User: The target is cell division protein ZapA from Desulfoluna: MTKANAQSLEEILTVDLFGETYKFKTDADSSEASAIVKSITDEVSRAGEGMKGPLTENRKFIQLLVATLNIAKELAEVKKNHADLHEKLTRKSATLIEKLGGCQP

The starting nanobody, numbered sequentially, is: QVKLQESGGGLVQPGESLTLSCAVSVRNLTILEMGWYRQAPGKQREMVASIIIMDTIYYLDSVKGRFTVSRDNTKNTVKLQMNSLKPEDTAIYYCNALVLEGGRIADYWGQGTQVTVSS

This is the structural model for those sequences.
């Protein structure tokens, strides 16, 4: 959920892929827009590092598909790591509260 | 391990047909694209035809209507039916496959099969 400030400002997301430039209006701020572009272009480059031969339209599609799968996999790992960390902190907080409550004479 | 084995090349007369076949040996990996390239003496290798996992097909403009690429997913084979062959189709034809390995696209090539169309 974006705040009123983010909704009142529009940024231009400029993405350079496959020698083409694409421009999109976005409600992301400048820092977030830059991070999005970097994530996409890095994963597309990484997915295609081992490819040789000409870059056809089919190969652009495949490279984007693989980049998308890699991003989705990373997101799933981050979500899992976040959930695990949250659970660990919850247990530590409960243990500390119990120890403080047990300090009565 | 990925291995490609081509067959079906040869010497033909103009207007005749050939079928190239390539068996792609792959274990526990997804094949993203299978296709055919060719290289004539003194020229750069060019993609002739390919088919991706979603069944979208590419053809080089000069072979459209004459060549047909197809695949058999149960056998991991790709075929190129070459009709109405012309002397300018003379080249070494290479099978190519793109495979998804560890989140990256890796390409693999066959050793090539000679197609010669007499002038």
């Amino acid at each position: 959920m974006t705040k009123a400030n983010a909704q009142s400002l529009e940024e231009i997301l400029t993405v350079d892929l496959f020698g083409e430039t694409y421009k999109f209006k976005t409600d992301a701020d400048s820092s977030e827009a830059s991070a999005i572009v970097k994530s996409i272009t890095d994963e597309v480059s990484r997915a295609g590092e081992g490819m040789k031969g000409p870059l056809t339209e089919n190969r652009k599609f495949i490279q984007l598909l693989v980049a998308t799968l890699n991003i989705a996999k990373e997101l799933a790992e981050v979500k899992k790591n976040h959930a695990d960390l949250h659970e660990k902190l919850t247990r530590k907080s409960a243990t500390l509260i119990e120890k403080l409550g047990g300090c009565q004479p | 391990q990925v291995k490609l084995q081509e067959s079906g090349g040869g010497l033909v007369q103009p207007g005749e047909s050939l079928t190239l076949s390539c068996a792609v040996s792959v274990r526990n990996l997804t094949i993203l694209e299978m296709g055919w390239y060719r290289q004539a003496p003194g020229k750069q290798r060019e993609m002739v035809a390919s088919i991706i996992i979603m069944d979208t097909i590419y053809y080089l403009d000069s072979v459209k209507g004459r060549f047909t690429v197809s695949r058999d997913n149960t056998k991991n084979t790709v075929k190129l039916q070459m009709n109405s062959l012309k002397p300018e189709d003379t080249a070494i034809y290479y099978c190519n496959a793109l495979v998804l390995e560890g989140g990256r696209i890796a390409d693999y090539w066959g050793q090539g099969t000679q197609v010669t169309v007499s002038s």

Model: All structures and binding changes here are computed predictions, unconfirmed by measurement.

User: The first round changes nanobody isoleucine 52 to glutamate, isoleucine 105 to asparagine and aspartate 107 to asparagine. Ile52 contacts ZapA's Asn58, Phe61 and Ile62; Ile105 its Ala47, Met51, Ile62, Gln63 and Val66; Asp107 its Met51 and Lys52.

Model: Computed binding goes down, with no reliable pose. Polar groups probably suit these greasy surfaces poorly, though the edits cannot be separated.

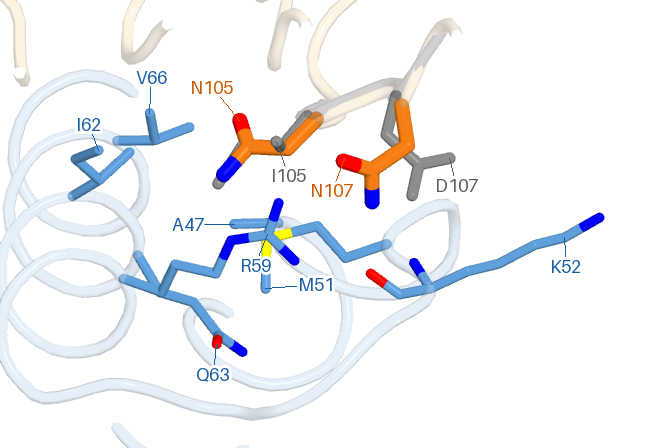
Isoleucine 105 and aspartate 107 to asparagine, overlaid on the earlier pose near ZapA Met51 and Arg59, with old side chains gray, new ones orange and target residues blue. Here and below, any dashes link polar atoms that lie close in one sampled model; the description keeps to bonds found in a majority of the models.

User: What about asparagine 96 to lysine? Asn96 hydrogen-bonds to ZapA Arg59.

Model: The modelled interface deteriorates sharply, and placement is uncertain. Lysine's positive charge may repel that arginine.

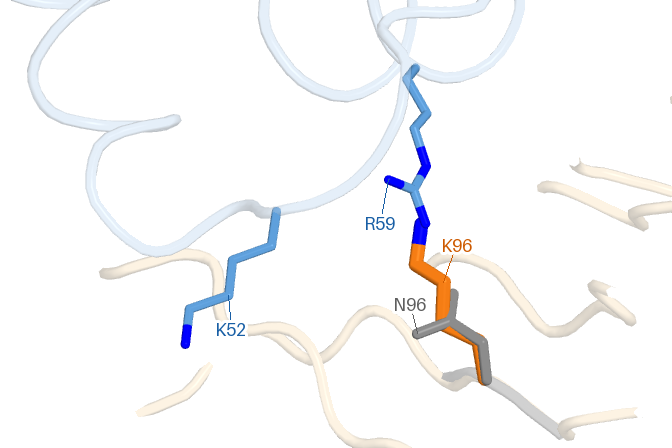
Asparagine 96 to lysine, overlaid on the earlier pose near ZapA Lys52 and Arg59.

User: And threonine 56 to leucine? Thr56 has a backbone hydrogen bond with ZapA Asn58.

Model: It is predicted to be tolerated, without gain, so the starting design remains the current lead. Leucine only grazes Asn58, suggesting that bond is dispensable.

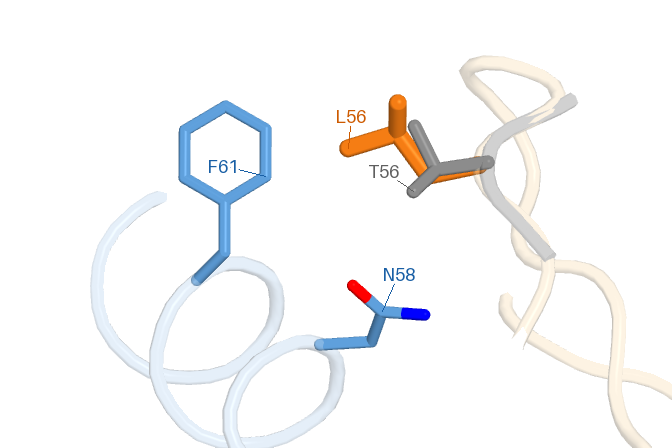
Threonine 56 to leucine, near ZapA Asn58 and Phe61.

User: Next come isoleucine 57 to leucine and glycine 103 to leucine. Ile57 brushes ZapA Asn58, and Gly103's backbone hydrogen-bonds to ZapA Asn70.

Model: The pair is predicted to be damaging. No dependable pose emerges, so contacts cannot explain why.

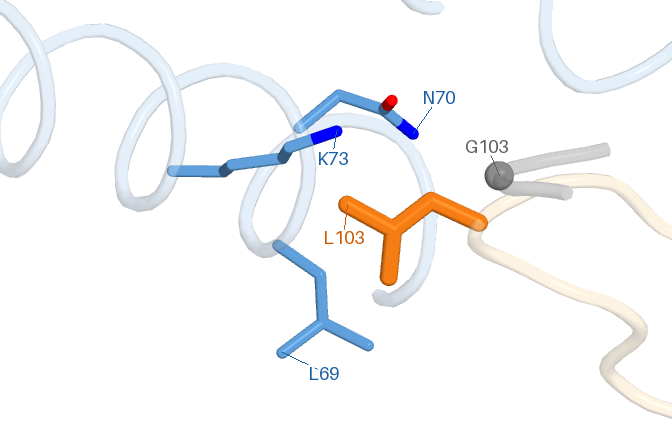
Glycine 103 to leucine, near ZapA Leu69, Asn70 and Lys73.

User: How about leucine 98 to alanine? Leu98 rests against ZapA Met51 and Arg59.

Model: Computed binding goes up, making this the current lead. Alanine just brushes ZapA Ile62, Asn96 loses its bond to Arg59, and Ile105 loses its packing against ZapA Ala47. However, Asp107 now forms a salt bridge with Arg59, perhaps because the smaller residue leaves room.

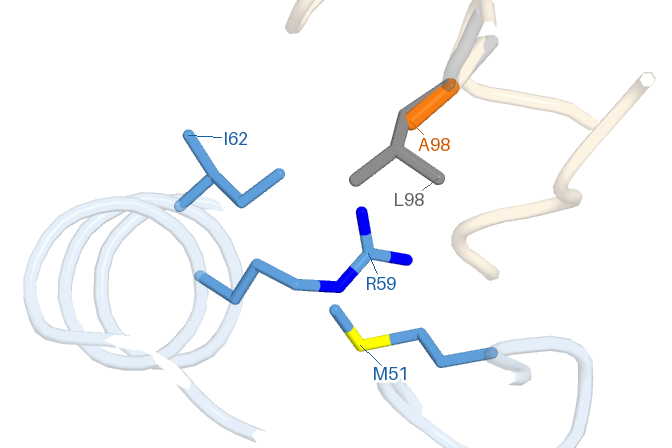
Leucine 98 to alanine, near ZapA Met51, Arg59 and Ile62.

User: Now take glutamate 33 to leucine, leucine 100 to phenylalanine and alanine 106 to serine. Glu33 salt-bridges ZapA Arg59, Leu100 contacts ZapA Val66, and Ala106 skims ZapA Gly50.

Model: The modelled interaction gets weaker. Leu33 lies against ZapA's Asn58, Arg59 and Ile62, while the other positions keep their partners. The lost charge pair is a plausible cause, though not isolated.

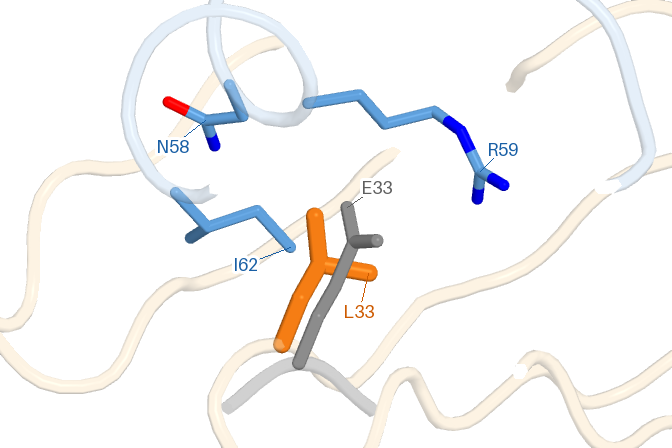
Glutamate 33 to leucine, near ZapA Asn58, Arg59 and Ile62.

User: What of leucine 32 to phenylalanine, isoleucine 57 to methionine and leucine 100 to serine? The old residues meet ZapA's Ile62, Asn58 (lightly) and Val66, respectively.

Model: Computed binding holds steady, and the current lead stays. Phe32 spreads across ZapA's Ile62, Leu65 and Val66, Met57 remains peripheral, and Ser100 hardly reaches Val66. Gains and losses may cancel.

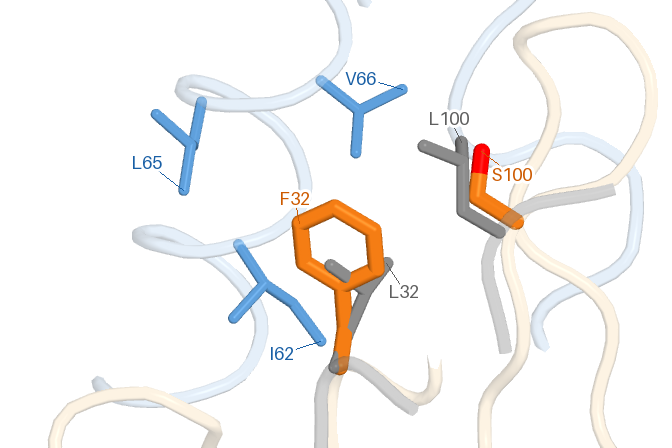
Leucine 32 to phenylalanine and leucine 100 to serine, near ZapA Ile62, Leu65 and Val66.

User: Suppose leucine 32, isoleucine 52 and aspartate 107 all go to proline. Leu32 touches ZapA Ile62, Ile52 covers ZapA's Asn58, Phe61 and Ile62, and Asp107 bonds with its Arg59 and Lys52 backbone.

Model: This is predicted to be severely damaging, with no trustworthy pose. Prolines may distort all three binding loops, besides removing useful side chains.

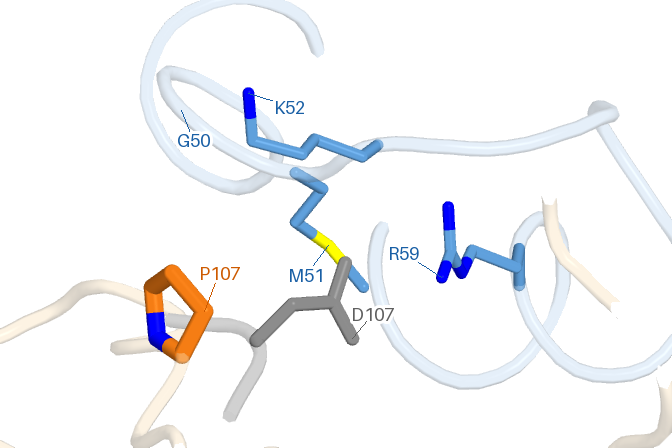
Aspartate 107 to proline, near ZapA Met51, Lys52 and Arg59.

User: And serine 50 to glutamine with tyrosine 58 to asparagine? Ser50 hydrogen-bonds to ZapA Asn58, and Tyr58 leans on ZapA Thr56.

Model: The nanobody is predicted to bind much more weakly. Both new residues hydrogen-bond to ZapA Asn58, but the tyrosine's packing disappears, as do nanobody Thr56's backbone bond and Met47's contact with ZapA Arg59. The new polar contacts apparently cannot compensate.

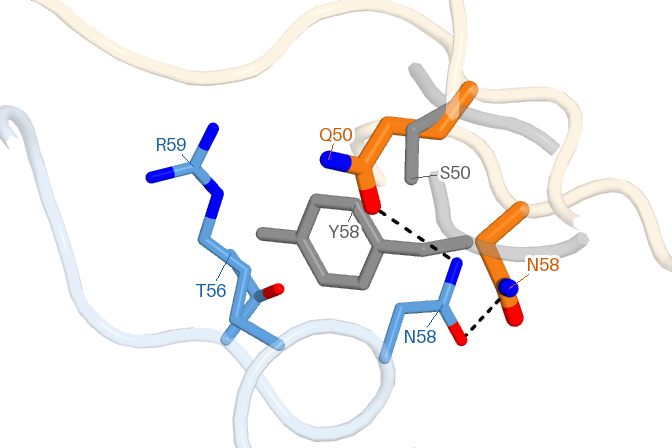
Serine 50 to glutamine and tyrosine 58 to asparagine, near ZapA Thr56, Asn58 and Arg59.

User: What does aspartate 107 to asparagine do alone? Asp107 holds ZapA's Arg59 and Lys52 backbone.

Model: Computed binding goes down steeply. Asparagine still hydrogen-bonds to Arg59, but the salt bridge and the Lys52 bond vanish. The two side chains are similar in shape, so the negative charge probably matters.

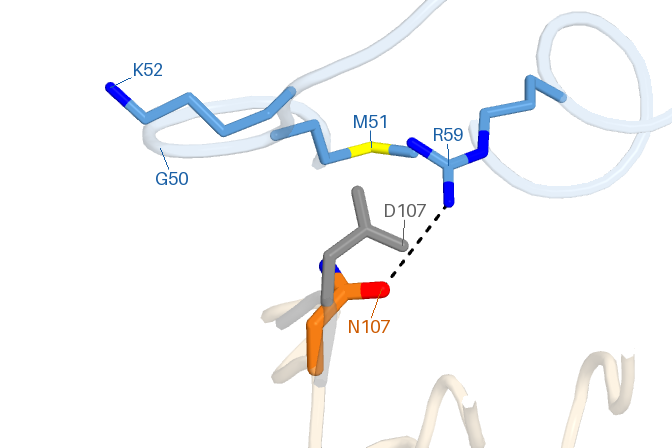
Aspartate 107 to asparagine, near ZapA Lys52 and Arg59.

User: Consider leucine 32 to lysine, serine 50 to aspartate and threonine 56 to lysine. Leu32 touches ZapA Ile62, and the others hydrogen-bond with ZapA Asn58.

Model: The modelled interface deteriorates greatly, leaving no credible pose. Burying new charges could be costly, but no single edit can be blamed.

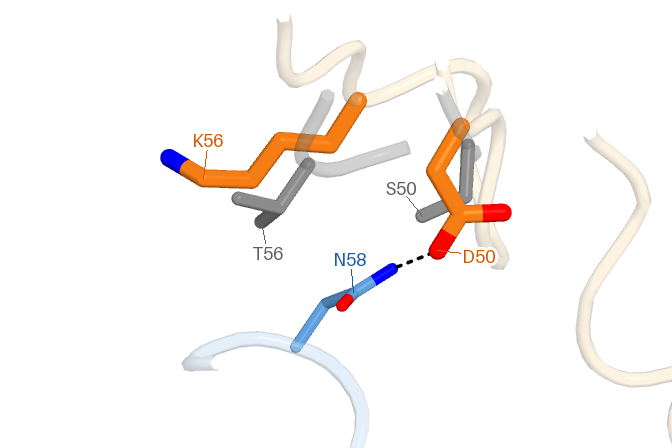
Serine 50 to aspartate and threonine 56 to lysine, near ZapA Asn58.

User: How does isoleucine 51 to methionine fare? Ile51 only grazes ZapA Asn58.

Model: The modelled interaction gets weaker. The grazing contact persists, but nanobody Met54 loses ZapA Phe61, hinting at an indirect shift in the loop.

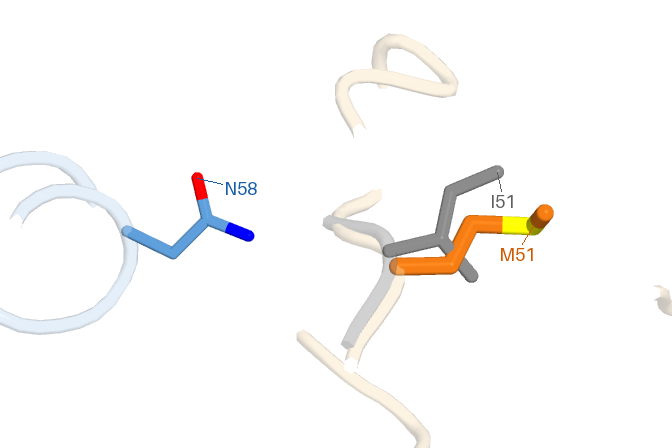
Isoleucine 51 to methionine, near ZapA Asn58.

User: And isoleucine 105 to leucine? Ile105 bonds backbone to backbone with ZapA Ala47 and nestles among ZapA's Met51, Ile62, Gln63 and Val66.

Model: It is predicted to be damaging. Leucine keeps all those partners, so contacts do not explain the loss; isoleucine's branching may simply fit better.

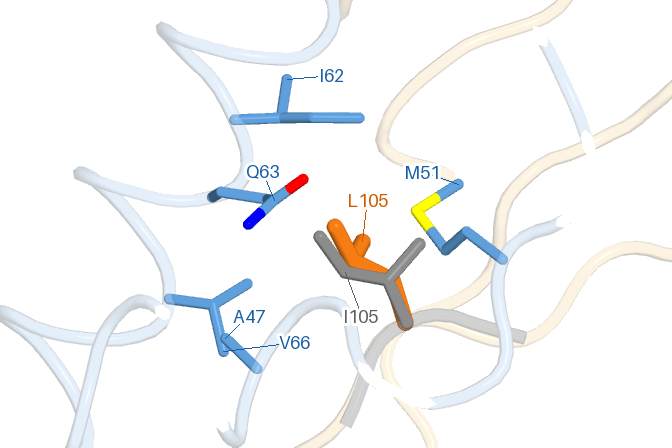
Isoleucine 105 to leucine, among ZapA Ala47, Met51, Ile62, Gln63 and Val66.

User: What about isoleucine 51 to valine with glycine 103 to asparagine? Ile51 skims ZapA Asn58, and Gly103's backbone bonds to ZapA Asn70.

Model: The pair is predicted to be tolerated but does not displace the current lead. Val51 still skims Asn58, and Asn103 keeps the backbone bond while adding contact with Asn70. Glycine therefore seems not to be essential there.

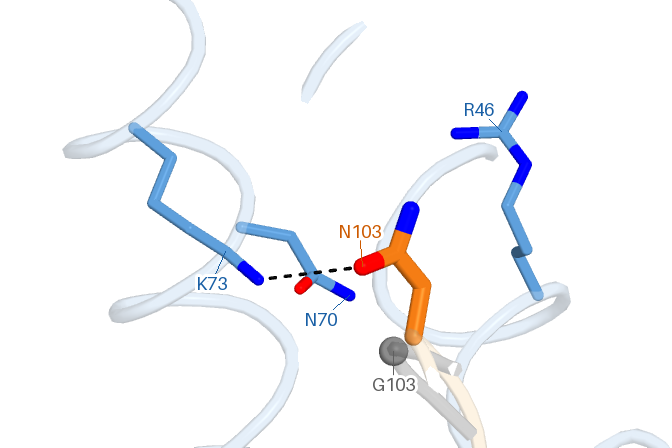
Glycine 103 to asparagine, near ZapA Arg46, Asn70 and Lys73.

User: Another round changes aspartate 107 to tryptophan. Asp107 again starts bonded to ZapA's Arg59 and Lys52 backbone.

Model: The design is predicted to bind more weakly. Tryptophan lies against ZapA's Met51 and Arg59, but both bonds go, along with Ile105's backbone bond to ZapA Ala47. Packing may partly offset the missing charge, since asparagine fares worse.

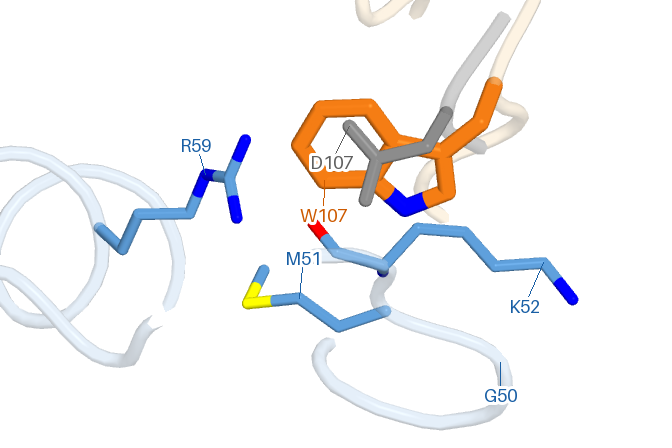
Aspartate 107 to tryptophan, near ZapA Met51, Lys52 and Arg59.

User: What of glycine 102 to aspartate and alanine 106 to isoleucine? Gly102 has no consistent target contact, and Ala106 brushes ZapA Gly50.

Model: The modelled interface improves, and this becomes the current lead. Neither position gains a partner. Nanobody Thr56 settles against ZapA Asn58, while Met47 loses ZapA Thr56 and Ile52 loses ZapA Phe61. These shifts do not explain the gain, and neither edit alone can take credit.

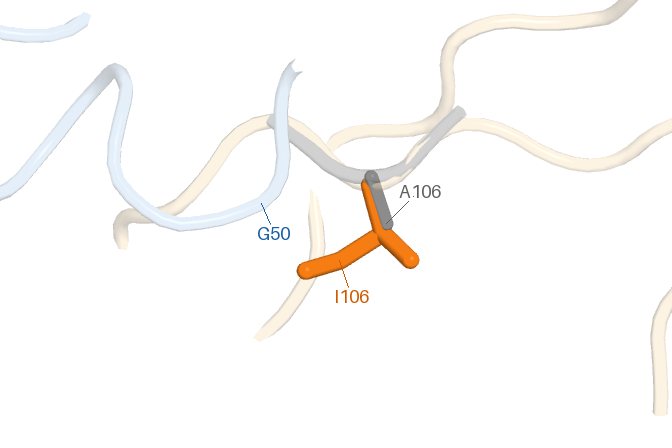
Alanine 106 to isoleucine, near ZapA Gly50.

User: And methionine 54 to threonine, isoleucine 57 to threonine and leucine 100 to asparagine? Met54 contacts ZapA's Phe61 and Leu65, Ile57 grazes its Asn58, and Leu100 touches its Val66.

Model: Together they are predicted to be advantageous and are carried forward. Thr54 keeps Phe61 but not Leu65, the other positions retain their partners, and Ile52 regains Phe61. Polar residues may suit these probably part-exposed positions, though their separate effects are unknown.

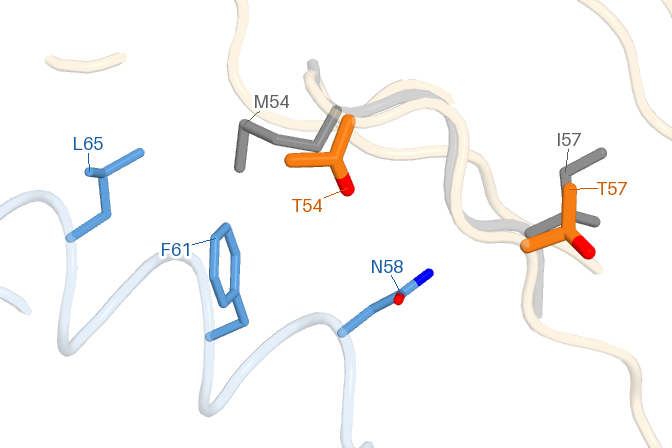
Methionine 54 and isoleucine 57 to threonine, near ZapA Asn58, Phe61 and Leu65.

User: Which design comes out best overall?

Model: The current lead, which carries Thr54, Thr57, Ala98, Asn100, Asp102 and Ile106. It is predicted to bind far more tightly than the start, with moderate confidence in its interface.

Its sequence is: QVKLQESGGGLVQPGESLTLSCAVSVRNLTILEMGWYRQAPGKQREMVASIIITDTTYYLDSVKGRFTVSRDNTKNTVKLQMNSLKPEDTAIYYCNAAVNEDGRIIDYWGQGTQVTVSS

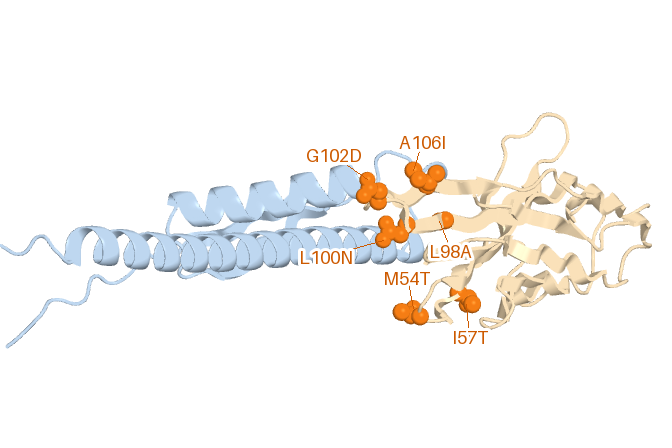
The final complex, with ZapA pale blue, the nanobody pale orange and side chains that differ from the start as orange spheres.

User: What does this target want from a binder?

Model: The predictions favor negative charge around ZapA Arg59, supplied by nanobody Asp107 and probably Glu33, with a small residue at 98. They favor hydrophobic cover for ZapA's helical patch of Phe61, Ile62 and Val66, from Leu32, Ile52 and specifically isoleucine at 105. Around this, the best model keeps Ser50 bonded to ZapA Asn58, Tyr58 against ZapA Thr56, Arg104 paired with ZapA Glu49, and backbone bonds to ZapA's Ala47 and Asn70. Nanobody positions 54, 57 and 100 accept polar side chains, at least together.

The predictions argue against lysine at 96, removing the charge at 107 and methionine at 51. On evidence from combined edits only, they also discourage prolines or new charges at the hydrophobic contacts.